Substitutions in a minibinder directed at a STAS domain-containing protein from Acidobacteriota

The surface covered by the binder lay in the C-terminal half of the target, a STAS domain-containing protein from Acidobacteriota. It comprised helical segments, a little strand and the adjoining loops, with nonpolar side chains interspersed among polar and charged ones. All structures and effects on binding described here were computed, and are plausible estimates rather than measurements.

Target sequence: MPTQITQIDDASGAHTILRIAGSLTLADAELLACICTELQAQRDVHITLDLSDLNFLDSDSAAVLARLKQQHGIALEGVHLLVQQVIDQAEQGQD

Starting binder, 84 residues: SDEEGRYFLAQAWFVLFGLKEDDDAIEEFIEEKGGDIDEFERRVRRMFDYFIDWARENGDDELAAELEELKAEALAAIEARRRQ

Structure prediction before any mutation:
């Protein structure tokens, strides 16, 4: 499943949510980082990445997301829900 | 298959990423699923052991070794949270 990126702006334009779905590989993560930095360069915006619909993440892509959070002030959402789903699914597979 | 191995590795990375990058992941799990941090750790151990057993049963020792490393990192992250 290719990466799908959906942009949702709030009414004020001060906050943008980027919903990320599908598989996130390094190339797509780098494109996402470019989108984030371009948005920040164009305007004073707070960006949130909604990761709740991801179904693939590798170490390279995770490193890019962590850098965006730590160095560019980008918020990550939905990660705790993925942790819950992964653990639940693993327990179901054991049955 | 290679697709199943990629799936298990991706699932392991989701858990590790959450433990490292989401300060609330353990608390949200406990709030939603009940238990305590010790029960959360047991469930994470069972998850990783299931993935590792699958890899060994399929003869993929490299995947099993990588999953063992991720398991150790996840348990260390949980221990770090326990000390906070």
């Amino acid at each position: 499943m290719p990466t799908q990126i959906t942009q949702i702006d709030d009414a004020s334009g001060a906050h943008t949510i980027l919903r990320i779905a599908g598989s996130l590989t390094l190339a797509d993560a780098e494109l996402l980082a470019c989108i984030c930095t371009e948005l920040q360069a164009q305007r004073d915006v707070h960006i949130t990445l909604d990761l709740s619909d991801l179904n693939f993440l590798d170490s390279d892509s995770a490193a890019v997301l962590a850098r965006l959070k730590q160095q560019h002030g980008i918020a990550l959402e939905g990660v705790h829900l993925l942790v819950q789903q992964v653990i639940d699914q693993a327990e179901q597979g054991q049955d | 298959s290679d697709e199943e191995g990629r799936y298990f590795l991706a699932q392991a990375w989701f858990v590790l990423f959450g433990l490292k990058e989401d300060d609330d992941a353990i608390e949200e799990f406990i709030e939603e699923k009940g238990g305590d941090i010790d029960e959360f750790e047991r469930r994470v151990r069972r998850m990783f052991d299931y993935f590792i057993d699958w890899a060994r049963e399929n003869g993929d020792d490299e995947l099993a070794a990588e999953l063992e490393e991720l398991k150790a990192e996840a348990l260390a992250a949980i221990e770090a949270r326990r000390r906070q």

Binder helix 1 lay across target Phe56, Leu57, Val79 and Val86, helix 2 met target His80 and Gln84, and helix 3 covered the target from Ile87 to Gln94. Each variant was made from, and compared with, the working design, meaning the best obtained up to that point. Substitutions always refer to the binder.

Variant 1. The substitution p.Phe17Tyr was predicted to be harmful. In helix 1, Phe17 had nestled among target Leu57, Ala62, Leu65, Leu76 and Val79. Tyrosine kept Leu76 and Val79, reached Lys69 and hydrogen-bonded to the Leu76 backbone, but left the rest, and neighboring contacts shifted. The hydroxyl probably drew the ring away from a nonpolar pocket that it had filled well.

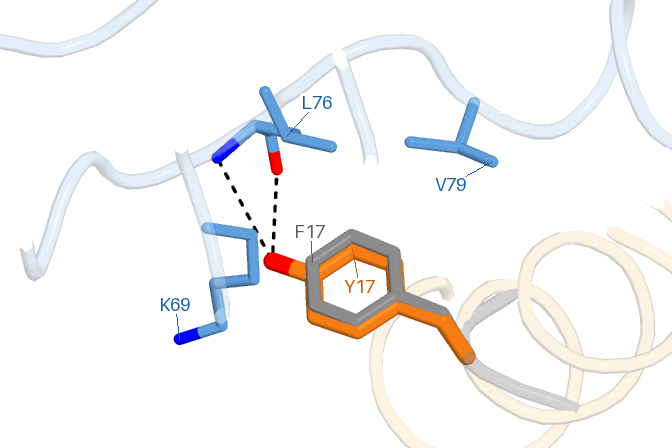
The site of p.Phe17Tyr with target Lys69, Leu76 and Val79, the old binder laid onto the new pose; in the close-ups, old side chains are gray, new ones orange and target residues blue. These views use one predicted model apiece and draw its polar contacts as dashes; the text follows the consensus of the predictions, so the two can differ.

Variant 2. Together, p.Glu32Arg and p.Lys33Glu reduced predicted binding. In helix 2, Glu32 had rested against target Gln84, and Lys33 had formed a salt bridge with target Asp88. Arg32 only grazed target His80, Leu81 and Gln84, and Glu33 only brushed Gln84. Replacing the bridge with a like charge near Asp88 was a plausible cause, although neither substitution was tested alone.

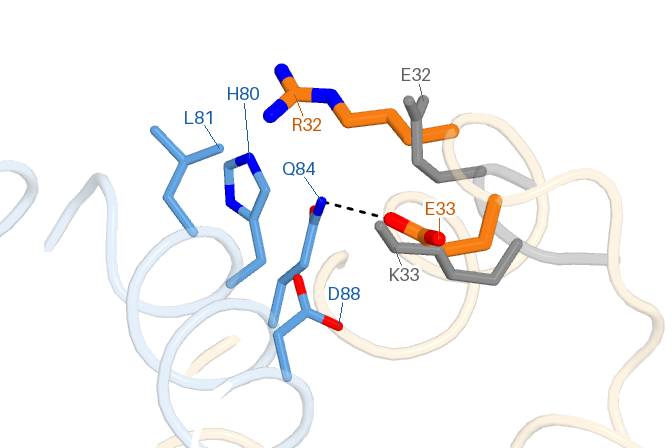
The p.Glu32Arg and p.Lys33Glu sites with target His80, Leu81, Gln84 and Asp88.

Variant 3. Predicted binding fell with p.Tyr7Leu and p.Tyr50Leu. Tyr7, in helix 1, had hydrogen-bonded to target Gln89, whereas Leu7 found no stable partner. Tyr50, in helix 3, had lain against target Gly93 and Gln94 and bonded to the Gly93 backbone, whereas Leu50 merely skimmed Ala90. The salt bridge from binder Arg46 to target Glu91 also disappeared. Leucine presumably lacked the reach and polarity to replace one or both tyrosines.

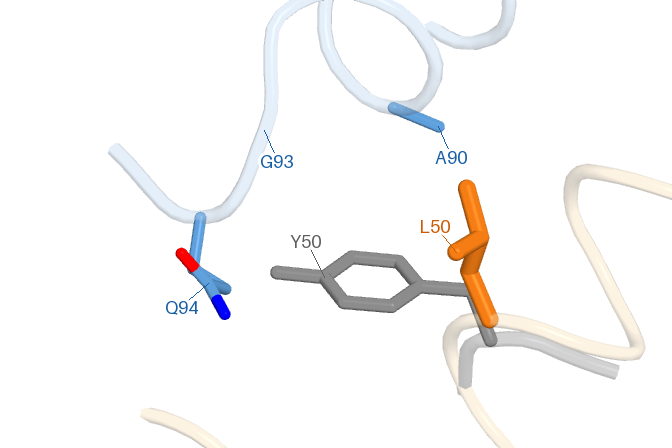
The p.Tyr50Leu site with target Ala90, Gly93 and Gln94.

Variant 4. The pair p.Tyr7Gln and p.Lys33Leu was predicted to be harmful. Neither new residue engaged the target consistently, so the hydrogen bond to target Gln89 and the salt bridge to target Asp88 were lost. Binder Gln11 also released Gln89. New contacts elsewhere, with target Gln70, Val79 and Val83, apparently did not compensate.

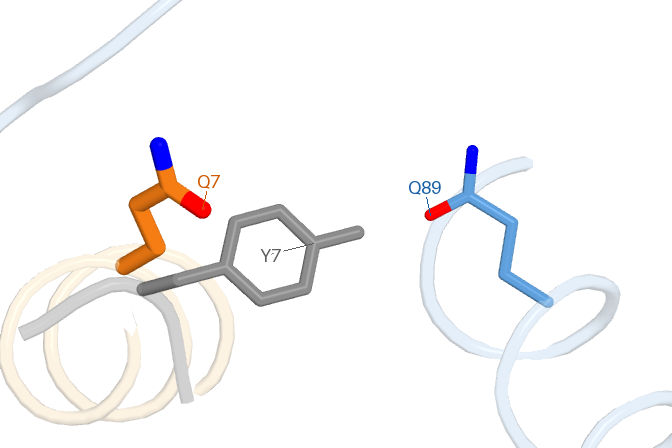
The p.Tyr7Gln site with target Gln89.

Variant 5. Combining p.Phe14Tyr with p.Tyr50Phe reduced predicted binding. Phe14, in helix 1, had contacted target Leu54 through Leu57, Leu82 and Val86. Tyr14 hydrogen-bonded to the backbone of Leu54 and Asn55 but no longer packed against Asn55, Phe56 or Val86. Phe50 kept target Gln94 and lost Gly93. A hydroxyl may have been unwelcome in the largely nonpolar site around position 14, but the two effects could not be separated.

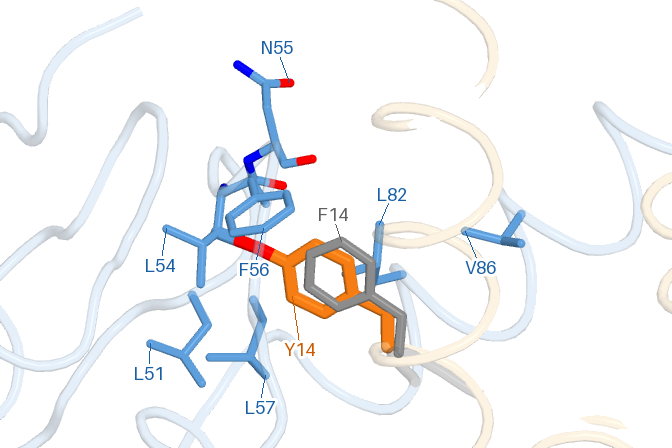
The p.Phe14Tyr site with target Leu51, Leu54 through Leu57, Leu82 and Val86.

Variant 6. With p.Phe17Gln and p.Tyr50Gln, predicted binding was greatly reduced. The binder could not be placed reliably on the target, so no new contacts could be assigned. Both aromatic rings had been removed, and a polar amide was probably a poor occupant of the pocket lined by target Leu57, Leu65 and Leu76, although position 50 may also have contributed.

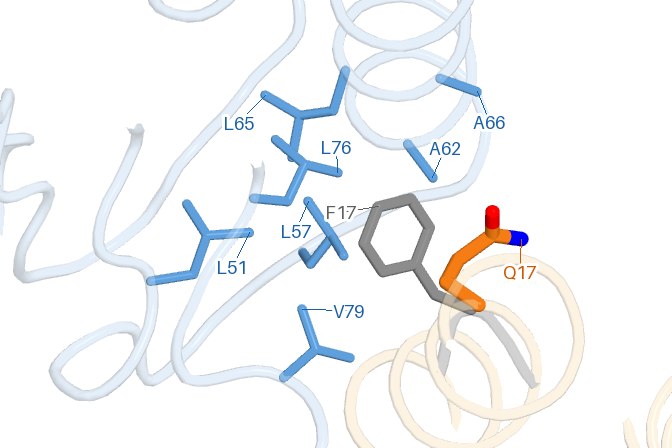
The p.Phe17Gln site, with the variant laid onto the earlier pose, among target Leu51, Leu57, Ala62, Leu65, Ala66, Leu76 and Val79.

Variant 7. The substitution p.Trp13His was predicted to be harmless, with no clear gain. Histidine lay against target Ser59 just as tryptophan had, suggesting that this helix 1 position did not need the larger ring. The working design kept Trp13.

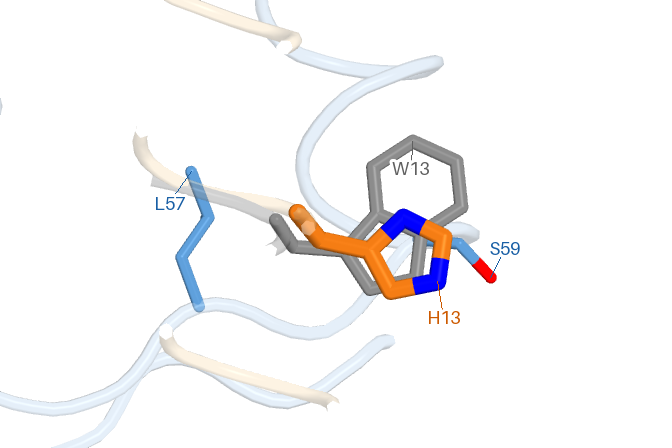
The p.Trp13His site with target Leu57 and Ser59.

Variant 8. Together, p.Glu4Arg and p.Phe14Ile improved predicted binding. Position 4, early in helix 1, had no persistent target contact before or after. Ile14 retained target Leu57, Leu82 and Val86 while giving up Leu54, Asn55 and Phe56. A compact branched side chain may have fitted this nonpolar patch better, or arginine may have offered a more favorable charge near the acidic target. Both substitutions entered the working design.

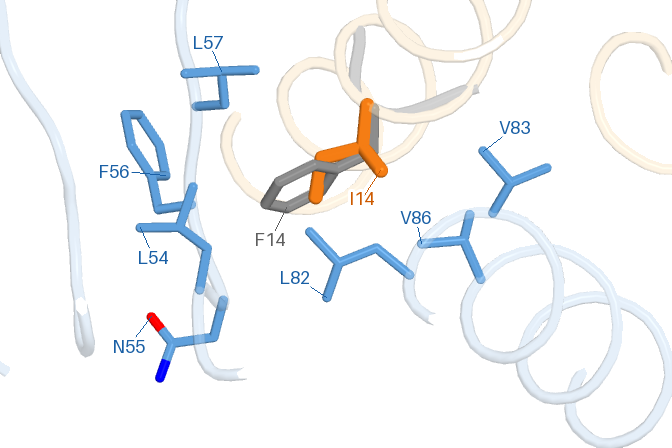
The p.Phe14Ile site with target Leu54 through Leu57, Leu82, Val83 and Val86.

Variant 9. Predicted binding was essentially unchanged by p.Glu32Ile. Isoleucine leaned on target Gln84 as glutamate had, which suggested that the contact did not require a charge. A backbone hydrogen bond between binder Arg46 and target Gln94 was lost without evident cost. The substitution was not retained.

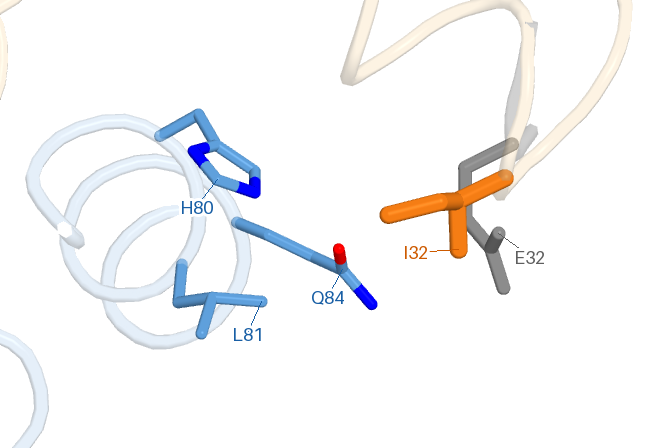
The p.Glu32Ile site with target His80, Leu81 and Gln84.

Variant 10. The substitution p.Ala25Tyr was predicted to be very harmful. Ala25, in helix 2, had only just reached target His80. Tyrosine pressed against His80 and Val83, but binder Asp22 lost target Val79 and binder Phe40 lost target Ile87. The bulky ring probably acted as a wedge where there was little room, disturbing the packing on either side.

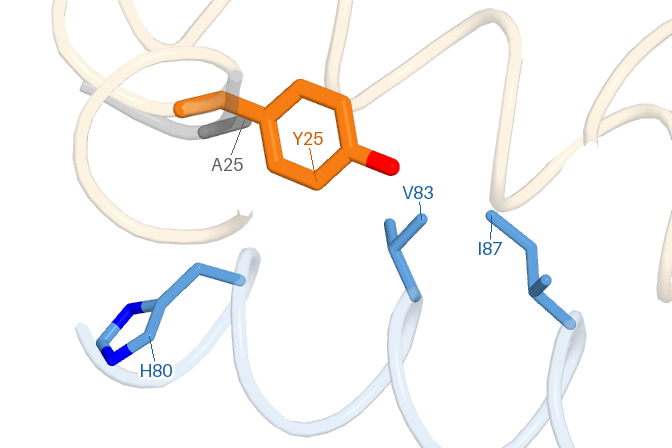
The p.Ala25Tyr site with target His80, Val83 and Ile87.

Variant 11. For p.Glu28Met, predicted binding stayed about level. Methionine preserved the contact of this helix 2 position with target His80 and added a backbone hydrogen bond with Gln84. The site seemed to accept a long side chain whether charged or not. The working design kept Glu28.

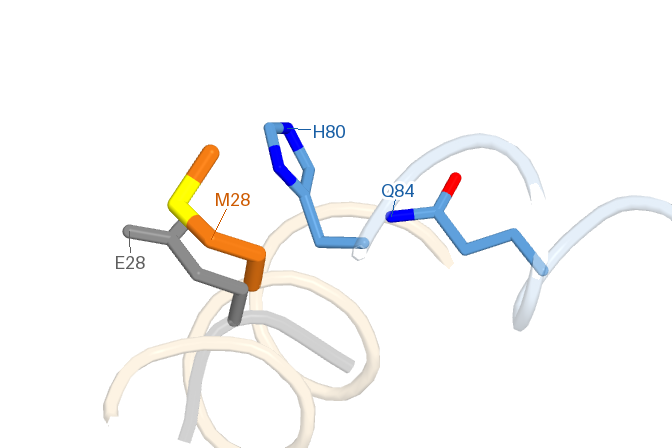
The p.Glu28Met site with target His80 and Gln84.

Variant 12. Introducing p.Ala10Lys reduced predicted binding. Ala10, in helix 1, had sat against target Phe56. Lysine kept that contact and extended to Asp58, though without forming a salt bridge. No lost contact explained the result, but a long, charged side chain may have been hard to accommodate so close to the target loop.

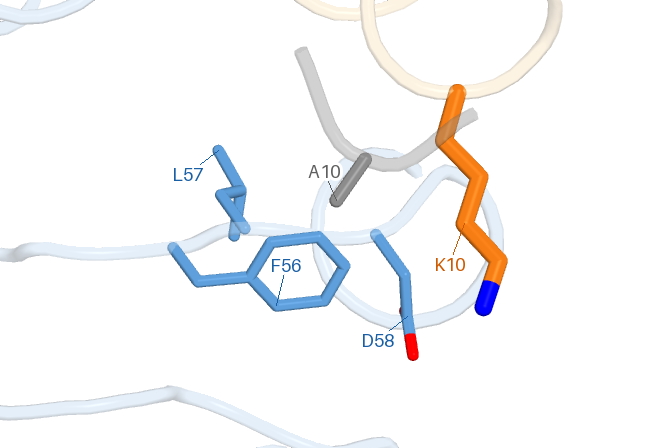
The p.Ala10Lys site with target Phe56, Leu57 and Asp58.

Variant 13. The combination of p.Val15Arg and p.Arg43Gln was predicted to be severely harmful, and no trustworthy binding arrangement emerged. Val15, in helix 1, had contacted target Val86, while Arg43, in helix 3, had lain against target Ile87 and formed salt bridges with Asp88 and Glu91. A large charged group at a nonpolar contact, the loss of charge pairing, or both could have been responsible.

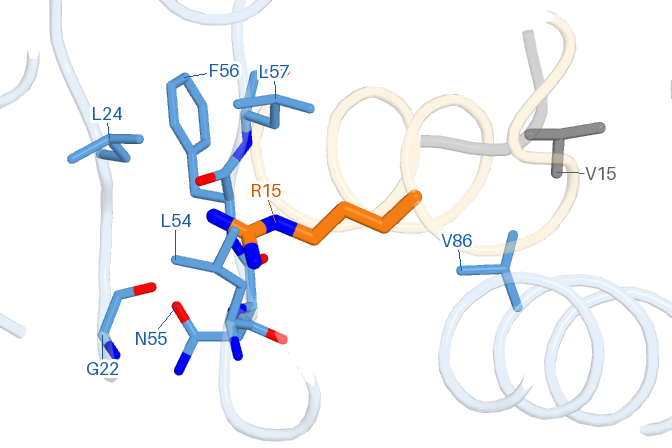
The p.Val15Arg site, with the variant laid onto the earlier pose, near target Gly22, Leu24, Leu54 through Leu57 and Val86.

Variant 14. Predicted binding declined with p.Gln11Tyr and p.Glu21Leu, both in helix 1. Tyr11 reproduced the packing of glutamine against target Val86 and its hydrogen bond to Gln89. Leu21 touched target Ala66 and Lys69 but lost the salt bridge and backbone hydrogen bond that Glu21 had made with Lys69. That loss was a likely contributor, although binder Val15 and Phe40 also parted from target Val86 and Ile87, respectively.

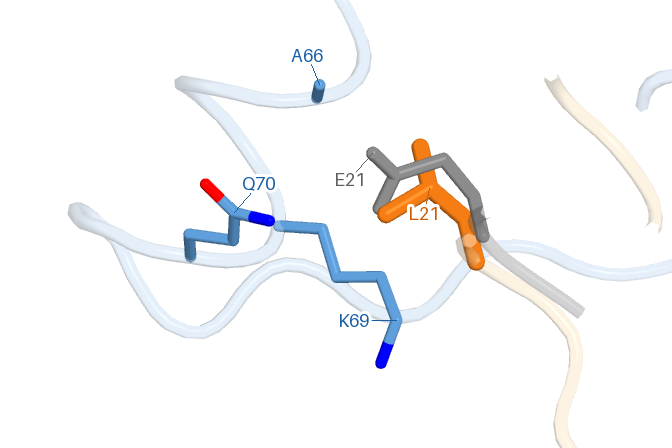
The p.Glu21Leu site with target Ala66, Lys69 and Gln70.

Variant 15. The pair p.Gln11Lys and p.Glu32Val was predicted to be helpful. Lys11 maintained the contacts with target Val86 and Gln89, and Val32 still met target Gln84. Binder Arg6 gained target Phe56, while binder Tyr50 let go of target Gly93. These contacts did not clearly account for the gain. Both substitutions made the binder less negative, which may have suited the acidic end of the target, though removing Glu32 alone in variant 9 had made no difference. Both were carried forward.

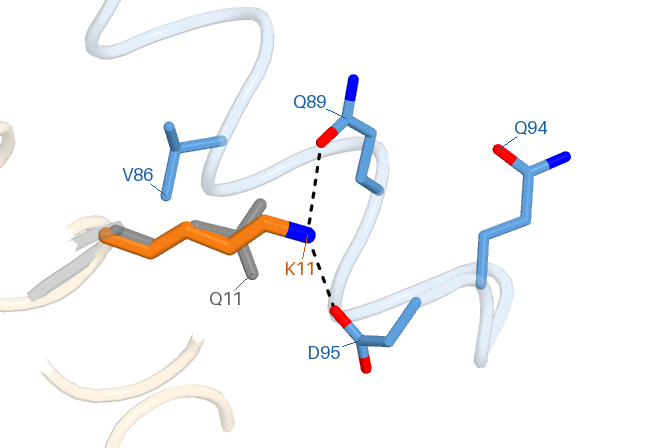
The p.Gln11Lys site with target Val86, Gln89, Gln94 and Asp95.

Variant 16. A neutral effect was predicted for p.Phe29Tyr. Either ring at this helix 2 position lay against target Gln84 and Ile87, and the hydroxyl apparently neither found a partner nor interfered. The working design kept Phe29.

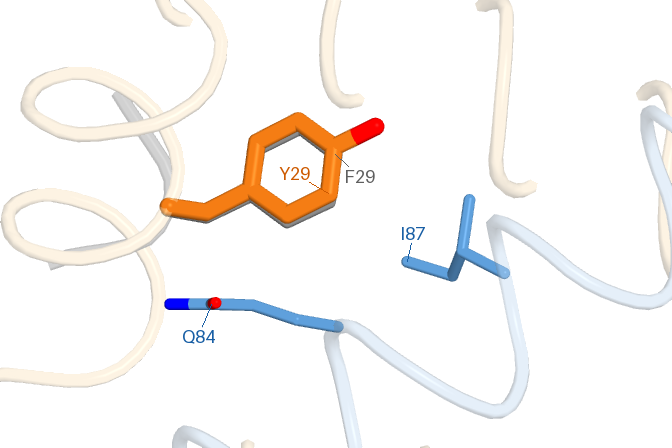
The p.Phe29Tyr site with target Gln84 and Ile87.

Variant 17. Predicted binding was improved by p.Ala10Ser. Serine kept the contact that alanine had made with target Phe56 and added a hydrogen bond to the Leu57 backbone. Unlike lysine in variant 12, it was probably small enough to fit beside the loop while supplying a polar partner. The substitution was adopted.

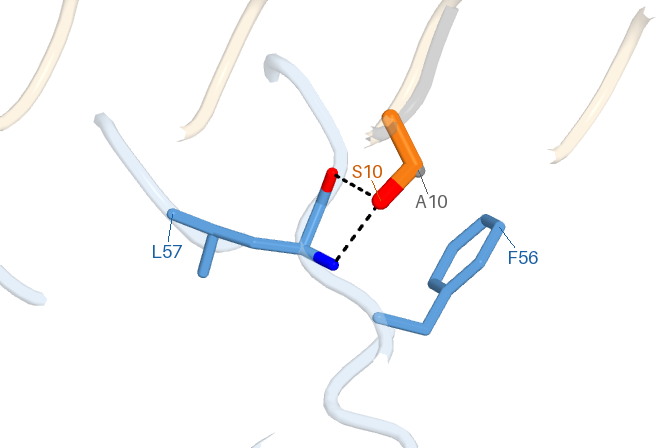
The p.Ala10Ser site with target Phe56 and Leu57.

Variant 17 was the best design overall, with predicted binding far better than at the start and a confidently modelled interface. It carried p.Glu4Arg, p.Ala10Ser, p.Gln11Lys, p.Phe14Ile and p.Glu32Val. In this complex, binder Arg4 hydrogen-bonded to the backbone of target Asp95, and binder Tyr7 lay against target Phe56.

Final binder sequence: SDERGRYFLSKAWIVLFGLKEDDDAIEEFIEVKGGDIDEFERRVRRMFDYFIDWARENGDDELAAELEELKAEALAAIEARRRQ

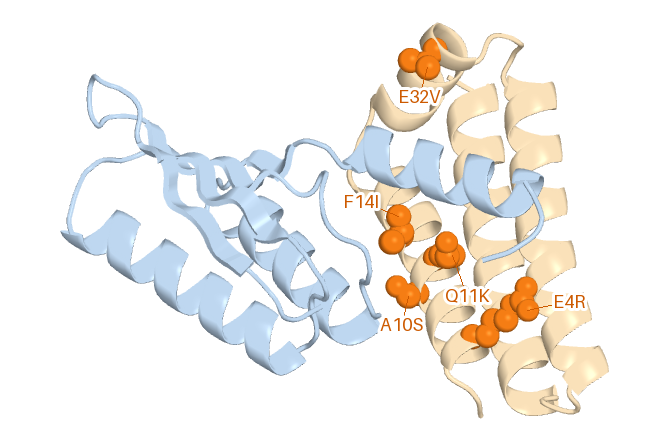
The whole final complex, with the target in pale blue, the binder in pale orange and side chains that differ from the start as orange spheres.

Overall, the predictions favored a nonpolar center on binder helix 1: Phe17 in the pocket formed by target Leu57, Ala62, Leu65, Leu76 and Val79, Ile14 against target Leu57, Leu82 and Val86, and Val15 against Val86. Binder Phe29, Phe40, Met47 and Phe51 extended this packing over target Ile87 and Ala90, although only position 29 was varied. Around the center, the favored designs placed a small hydrogen-bonding residue at binder position 10 and kept binder Glu21 paired with target Lys69, and binder Lys33 and Arg43 with target Asp88 and Glu91. They also had Arg4, Lys11 and Val32, and retained Tyr7 and Tyr50. Support for these choices, other than Phe17 and Ser10, came from paired substitutions and was therefore less direct. Binder positions 13, 28, 29 and 32 tolerated some change. The predictions argued against polar groups at position 17 and bulk at positions 10 and 25, and more tentatively against polar or charged groups at positions 14 and 15 and the removal of the flanking charge pairs. An added hydrogen bond or contact was no assurance of better predicted binding when it displaced existing packing.